Mutations in a helical minibinder against a bacterial MmcQ/YjbR protein

A binder at this site must cover exposed hydrophobic side chains while accommodating the charged groups and backbone polar atoms among them, which are costly to bury without a partner. The target is a putative bacterial DNA-binding protein of the MmcQ/YjbR family, and the binder is a 65-residue miniprotein. None of these binders has been made or assayed; all structures and binding effects are computed.

Target sequence: MDGPEIQAAAMATARELPDVAHEFPFGPEHDVFKVVGRVFLMATEATGEPIITLKCDPDDSHELRRELPSITPGYHVNKKHWISVAAGPGLTPDLVHELVVDSYLLVVEGLARARRPVLPDHLRRLT

Starting binder sequence: SDEELYKMMEYAEEKVKQYYKEGKITKEQAGQFIDDILVYAAIGSIEGIKKHLEKVEKMVKENAQ

Predicted complex (target, then binder):
């Protein structure tokens, strides 16, 4: 997948998730996706190429970065909990979908119980 | 530089965490402040982080109890 394809796939997945807001804090080329006010996906070109940045379990991040050279610690953000994904070998639409869903669920887990979105069955099974 | 940006992010996160520990902001406010700073960091804007942290500190000072 190239960078624009990665961003498009990630954003398409994000739009399908419950209670997601799509924001443009720096204009139409800087997309931020939030669930109940909390960021779970960013699409930017700050590195000079189209990337996505999303939350990731630290152990999963370590394994992904070992296997996929274009997955790196989050660009300028907390390296332990965030990854950035750029164009490179081994990236597939299914992997991008999984990474976006996992980021969303991690952020939802951090919300107070009363604020959490109602999740459909297929998302609840992943929790 | 990337190193300077990373250090600014750590400083900002620690300040917000401290305000929450001191009872000056809610958990929801702390999360929102961190996310706003995160967005500036993701585009490499040290000035954005500094400006936002100054706004947070002004708000905390004005709401001090």
């Amino acid at each position: 997948m190239d960078g624009p394809e990665i961003q498009a796939a990630a954003m398409a997945t994000a739009r399908e998730l419950p209670d997601v807001a799509h924001e443009f804090p720096f204009g139409p080329e800087h997309d931020v996706f939030k669930v109940v006010g909390r960021v779970f996906l960013m699409a930017t070109e700050a590195t000079g190429e189209p990337i996505i940045t999303l939350k990731c379990d630290p152990d999963d991040s370590h394994e992904l970065r070992r296997e996929l050279p274009s997955i790196t610690p989050g660009y300028h953000v907390n390296k332990k909990h965030w990854i950035s994904v750029a164009a490179g070998p081994g990236l597939t639409p299914d992997l991008v979908h999984e990474l976006v869903v996992d980021s969303y669920l991690l952020v939802v887990e951090g919300l107070a119980r009363a604020r959490r979105p109602v999740l459909p069955d297929h998302l609840r099974r992943l929790t | 530089s990337d190193e300077e940006l990373y250090k600014m992010m750590e400083y900002a996160e620690e300040k917000v965490k401290q305000y929450y520990k001191e009872g000056k902001i809610t958990k929801e406010q702390a999360g929102q402040f961190i996310d706003d700073i995160l967005v500036y960091a993701a585009i490499g804007s040290i000035e954005g982080i500094k400006k936002h942290l100054e706004k947070v500190e002004k708000m905390v000072k004005e709401n001090a109890q």

The binder's second helix lies across the target's strands and loops, with its first helix alongside. Each design mutates the best design so far, initially the starting binder, and is compared with it.

A42K is predicted to reduce affinity. The original alanine, on the second helix, rests against target M42, and with lysine no reliable pose emerges. A long, charged side chain probably fits this spot poorly.

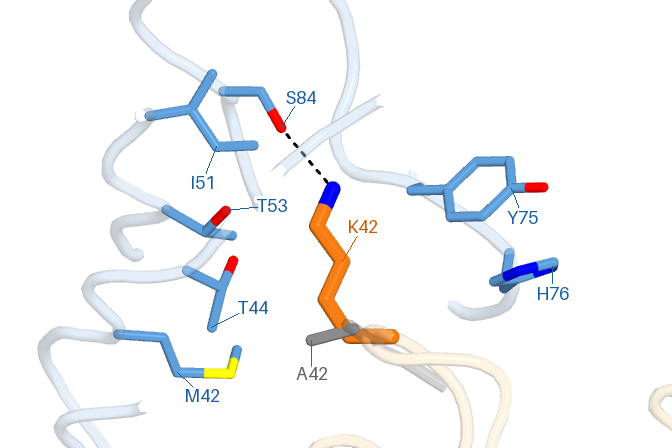
A42K near target M42, Y75 and H76, with the old side chain gray, the new one orange and target residues blue. Each close-up shows one of several predicted models, with close polar atoms joined by dashes; the text follows the consensus of the predictions, so the two can differ.

For Y6K, the computed call is neutral. The first-helix tyrosine lies against target K79, whereas lysine finds no lasting partner, and binder A41 stops packing against target H76. These contacts appear dispensable, and the mutation is not kept.

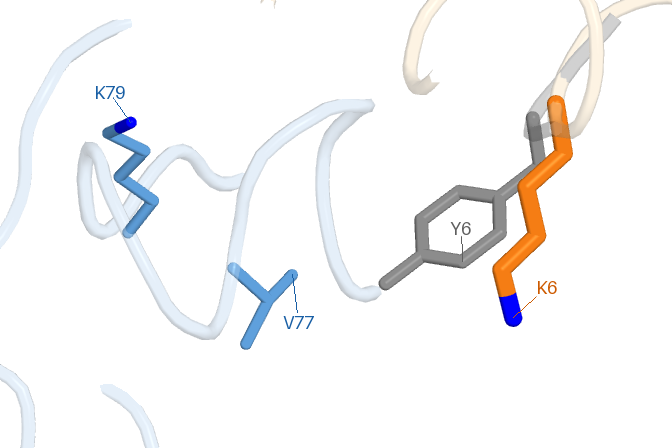
Y6K with target V77 and K79.

Swapping in M9P and G31M should leave an about equally good binder, by prediction. Position 9 only grazes target H76 with either residue. Position 31 trades a backbone hydrogen bond to target R38 for methionine packing, while binder A41 loses its hydrogen bond to H76. Gains and losses may cancel, and neither mutation is retained.

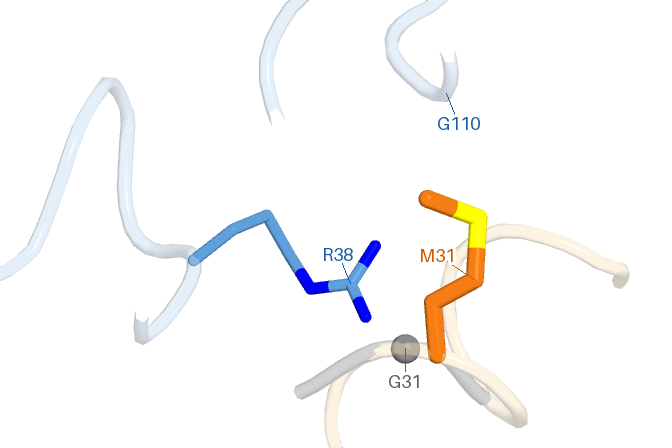
G31M with target R38 and G110.

The L5I and A41P pair seems to hurt predicted binding. Both original residues touch target H76, and the variant has no dependable pose. Proline lacks an amide hydrogen and distorts helices, making it the likelier cause, although the mutations are not separated.

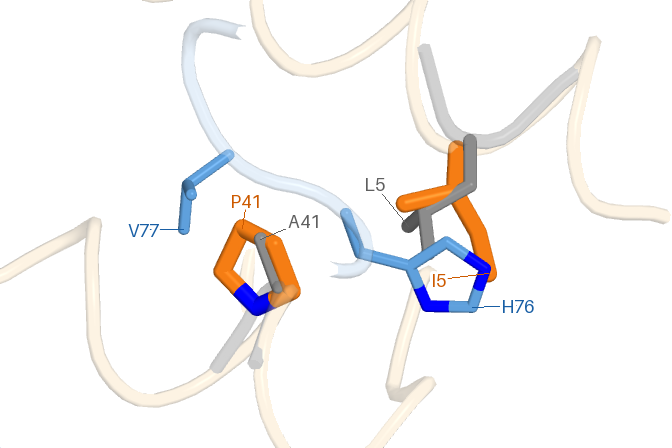
A41P and L5I with target H76 and V77.

The D35Y and L38M variant is predicted to reduce affinity greatly, and it cannot be placed with confidence. In the starting binder, D35 forms a salt bridge with target R38 and a hydrogen bond to the backbone of target V39, while L38 sits among target V39, M42, V77 and W82. Tyrosine cannot supply the aspartate's charge, but this design alone cannot assign the loss.

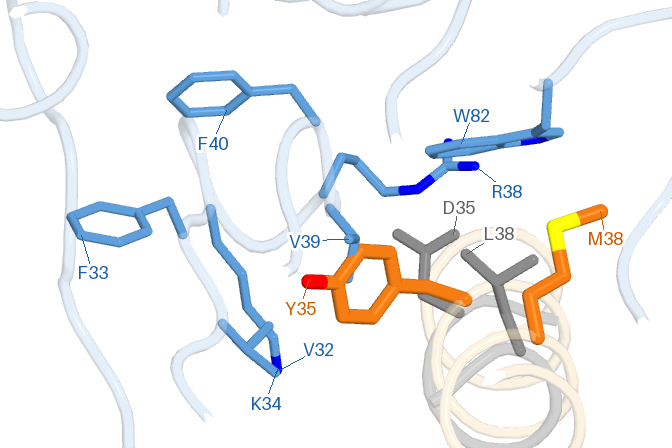
D35Y and L38M, laid onto the earlier design's pose, with target R38, V39 and W82.

The computed call on D36T is neutral. Neither residue holds a steady contact with the target, and new packing between binder M9 and target V77 brings no evident benefit. The aspartate stays.

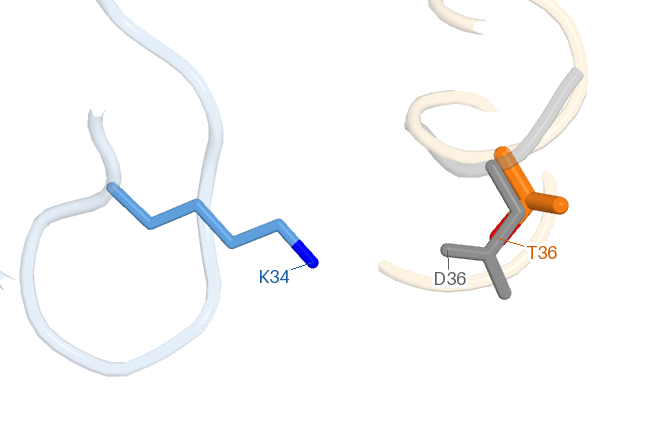
D36T with target K34.

Swapping in A41K is expected to give a weaker binder. Alanine packs against target H76 and hydrogen-bonds to it through the binder backbone; with lysine, the pose becomes uncertain. A long side chain may hinder this close approach.

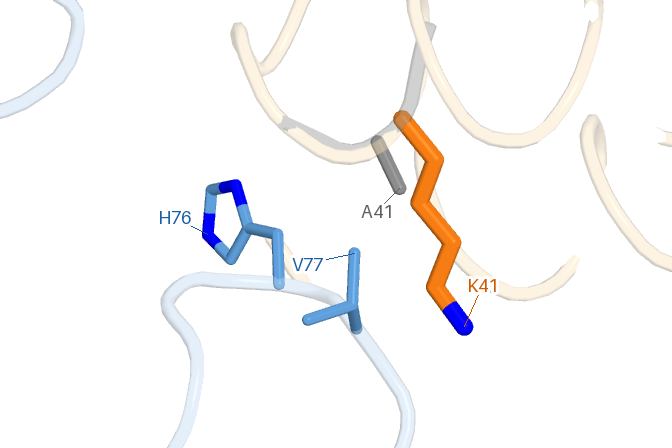
A41K with target H76 and V77.

A41M seems to hurt predicted binding. Again, no reliable pose replaces the alanine's contacts with target H76. Since methionine is uncharged, size is a more plausible shared explanation than charge.

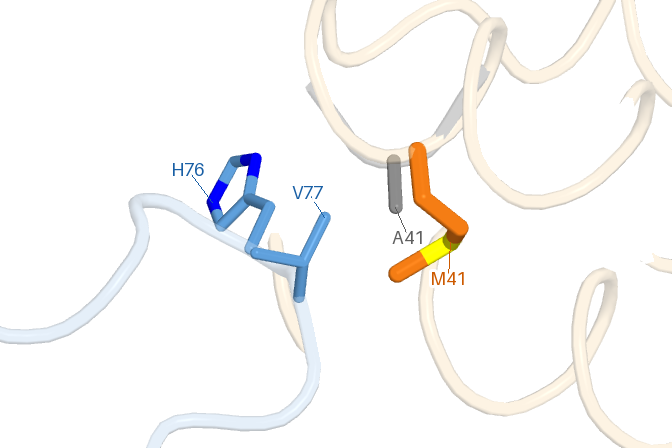
A41M with target H76 and V77.

The K27R and E28T variant is predicted to reduce affinity. Binder K27 only brushes target G110 and binder E28 lies against target R115, while the variant lacks a trustworthy pose. Removing an acid beside an arginine could be costly, but either mutation may be responsible.

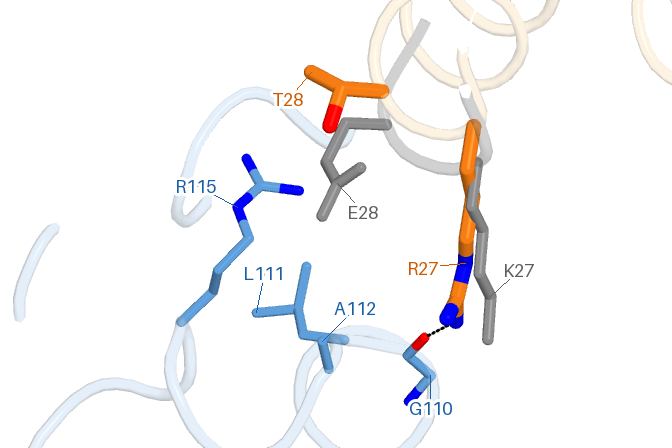
K27R and E28T with target G110, A112 and R115.

For L38M alone, the computed call is favorable. Methionine keeps the leucine's partners, target V39, M42, V77 and W82, and its flexible, unbranched chain may fit them more closely. Binder Y6 also gains a hydrogen bond to target K79, and binder D36 a salt bridge with target K34. This becomes the best design so far, and it points to D35Y as the damaging half of the earlier pair.

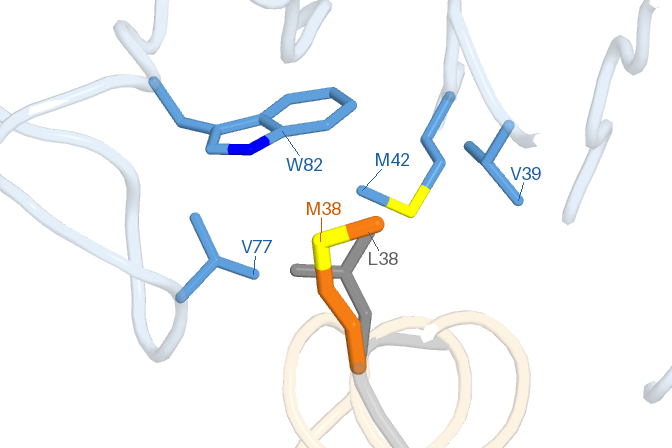
L38M with target V39, M42, V77 and W82.

Swapping in A41S is expected to give a stronger binder. Serine keeps the binder's backbone hydrogen bond to target H76 and adds one to that histidine's own backbone. It plausibly suits the site by offering a polar group with little extra bulk. A41S is carried forward.

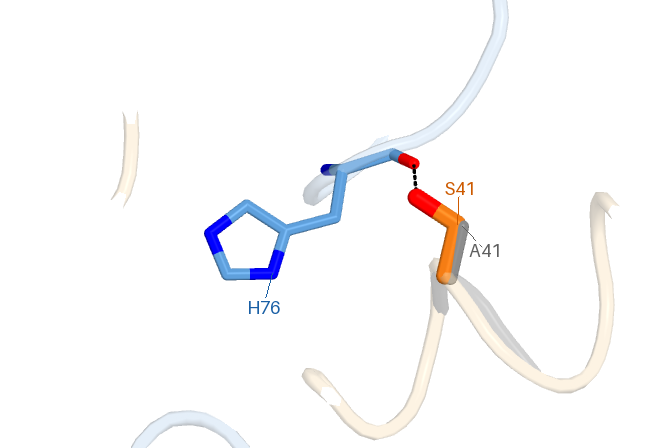
A41S with target H76.

The D2L and S41K pair seems to hurt predicted binding. Leucine gives up the aspartate's hydrogen bond to target H76, and binder L5 loses contact with that residue. Lysine preserves the serine's hydrogen bonds and packs on H76, while binder S45 reaches target F26. The first helix's looser hold may outweigh these gains, though neither mutation is isolated here.

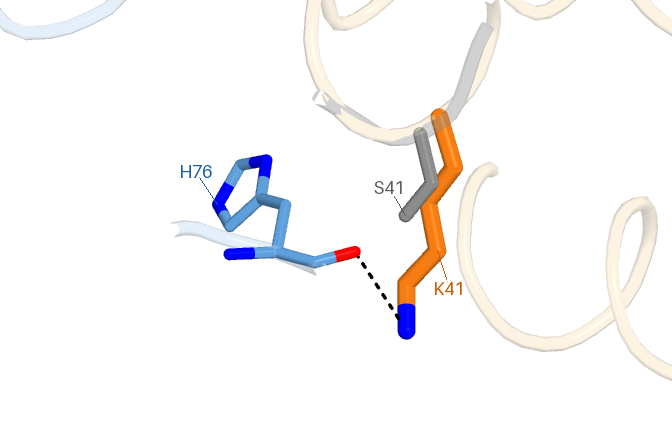
S41K with target H76.

The A30M and A42S variant is predicted to enhance affinity. Position 30 has no stable target contact before or after, and serine rests on target M42 as alanine did. Elsewhere, binder Y6 gains hydrogen bonds to the backbone of target G74 and H76, binder M9 packs on target V77, and the salt bridge from binder D36 disappears. A better-seated first helix may explain the gain. Both mutations enter the best design so far.

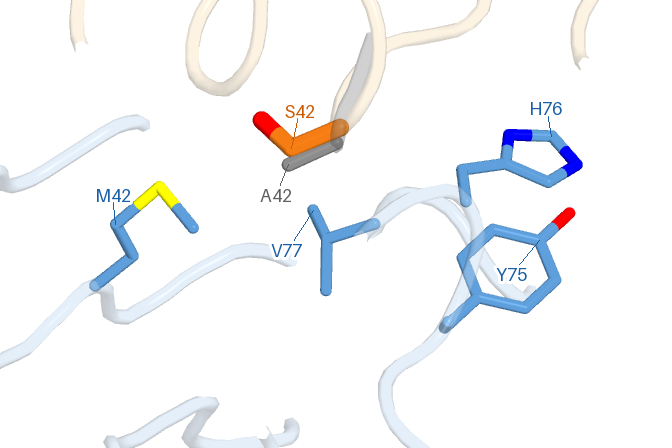
A42S with target M42, Y75, H76 and V77.

The computed call on Y40W is neutral. Both aromatic side chains lie against target F26, so the larger ring apparently adds nothing useful. Tyrosine is retained.

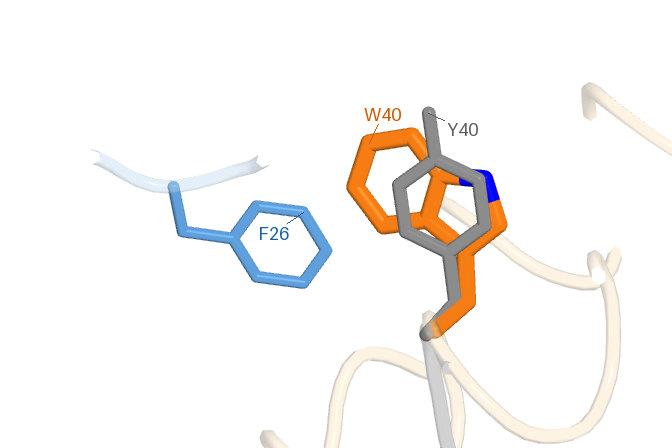
Y40W with target F26.

Swapping in M9V is predicted to leave binding about as strong. The shorter valine loses the methionine's contact with target V77, and binder Y6 loses its hydrogen bond to target G74. Neither interaction appears essential, and methionine stays.

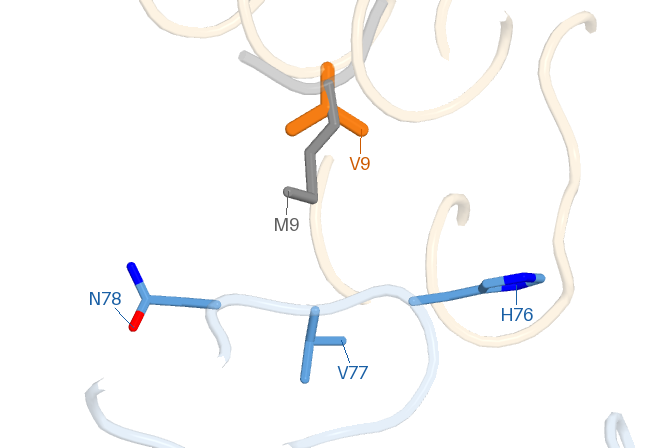
M9V with target H76, V77 and N78.

The Q32E and D36S pair seems to help predicted binding. Q32 skims target K34, G37 and R38, whereas glutamate skims target V36, G37, R38 and R115. Serine gives up the aspartate's faint contact with target K34. Moving negative charge toward the arginines may be useful, but such light contacts do not establish a cause. Both mutations are carried forward.

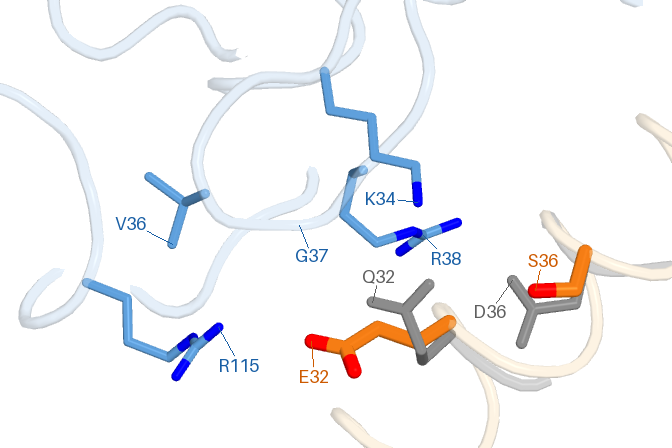
Q32E and D36S with target K34, V36, G37, R38 and R115.

The Q29E and S42A variant is predicted to reduce affinity. Position 29 has no lasting target partner with either residue, and position 42 still touches target M42, so the contacts do not explain the loss.

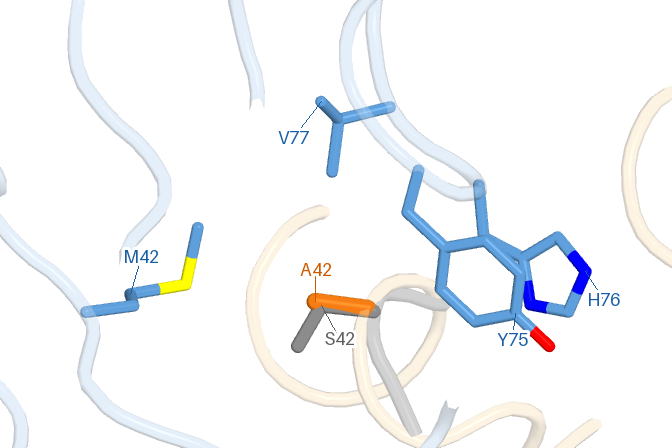
S42A with target M42, Y75, H76 and V77.

For S41H with G44L, the computed call is strongly unfavorable. Histidine keeps the hydrogen bond to the backbone of target H76 and packs against that residue. Leucine, replacing a loop glycine that only grazed H76, contacts target Y75 and H76, and binder E32 settles against target G37. However, binder D2 and L5 lose H76, and binder M9 loses target V77. The combined bulk probably displaces the first helix.

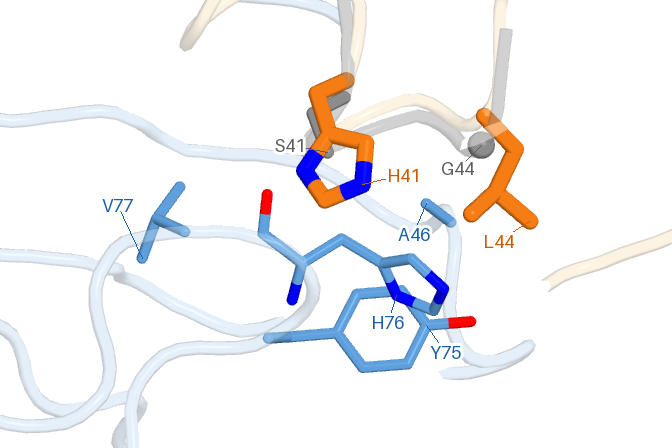
S41H and G44L with target A46, Y75, H76 and V77.

Swapping in S42A alone is expected to give a weaker binder. This isolates a preference for serine, and could account for the loss seen together with Q29E. Both residues pack on target M42, so the contacts leave the preference unexplained.

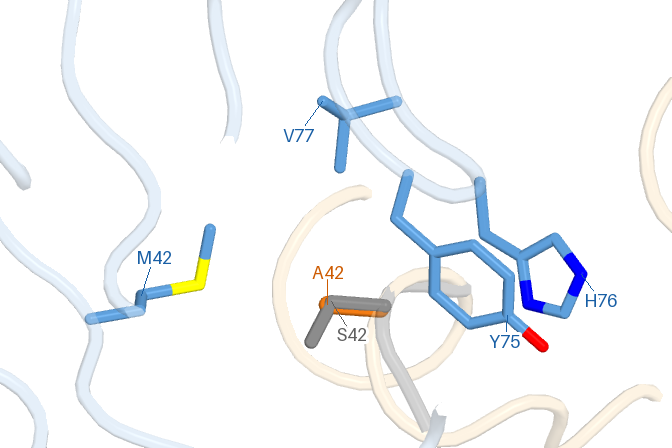
S42A alone with target M42, Y75, H76 and V77.

The best design overall carries A30M, Q32E, D36S, L38M, A41S and A42S. It is predicted to bind far better than the starting binder, and its modelled interface is confident.

Final binder sequence: SDEELYKMMEYAEEKVKQYYKEGKITKEQMGEFIDSIMVYSSIGSIEGIKKHLEKVEKMVKENAQ

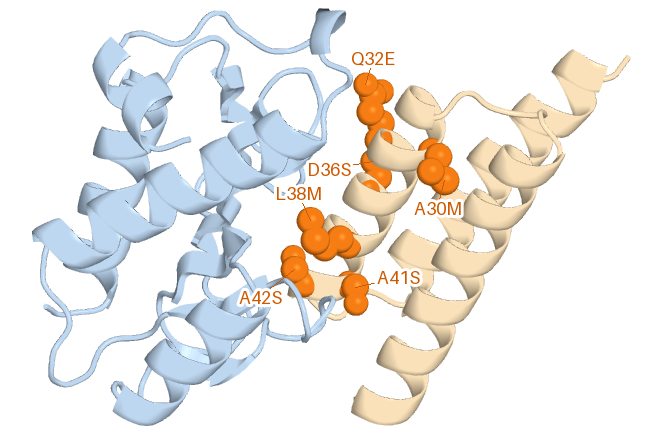
The whole final complex, with the target pale blue, the binder pale orange and side chains that differ from the start as orange spheres.

The predictions favor a second helix that joins polar anchoring to hydrophobic packing. Binder D35 pairs with target R38 and the backbone of target V39, supported by the backbone of binder G31. Methionine is preferred to leucine at binder position 38, among target V39, M42, V77 and W82. Binder V39, Y40 and I43 cover target F26, with no gain from tryptophan at position 40. Positions 41 and 42 favor small side chains, with serine the best tried at both. On the flanks, the favored design keeps binder E28 beside target R115, and binder D2 and L5 against target H76, while positions 6 and 9 tolerate change.

The predictions disfavor tyrosine at binder position 35, long side chains at 41 and lysine at 42. Proline at 41 and leucine at 44 are also suspect, although each appears only in a pair. Extra packing around target H76 is a poor trade when the first helix loses its hold there.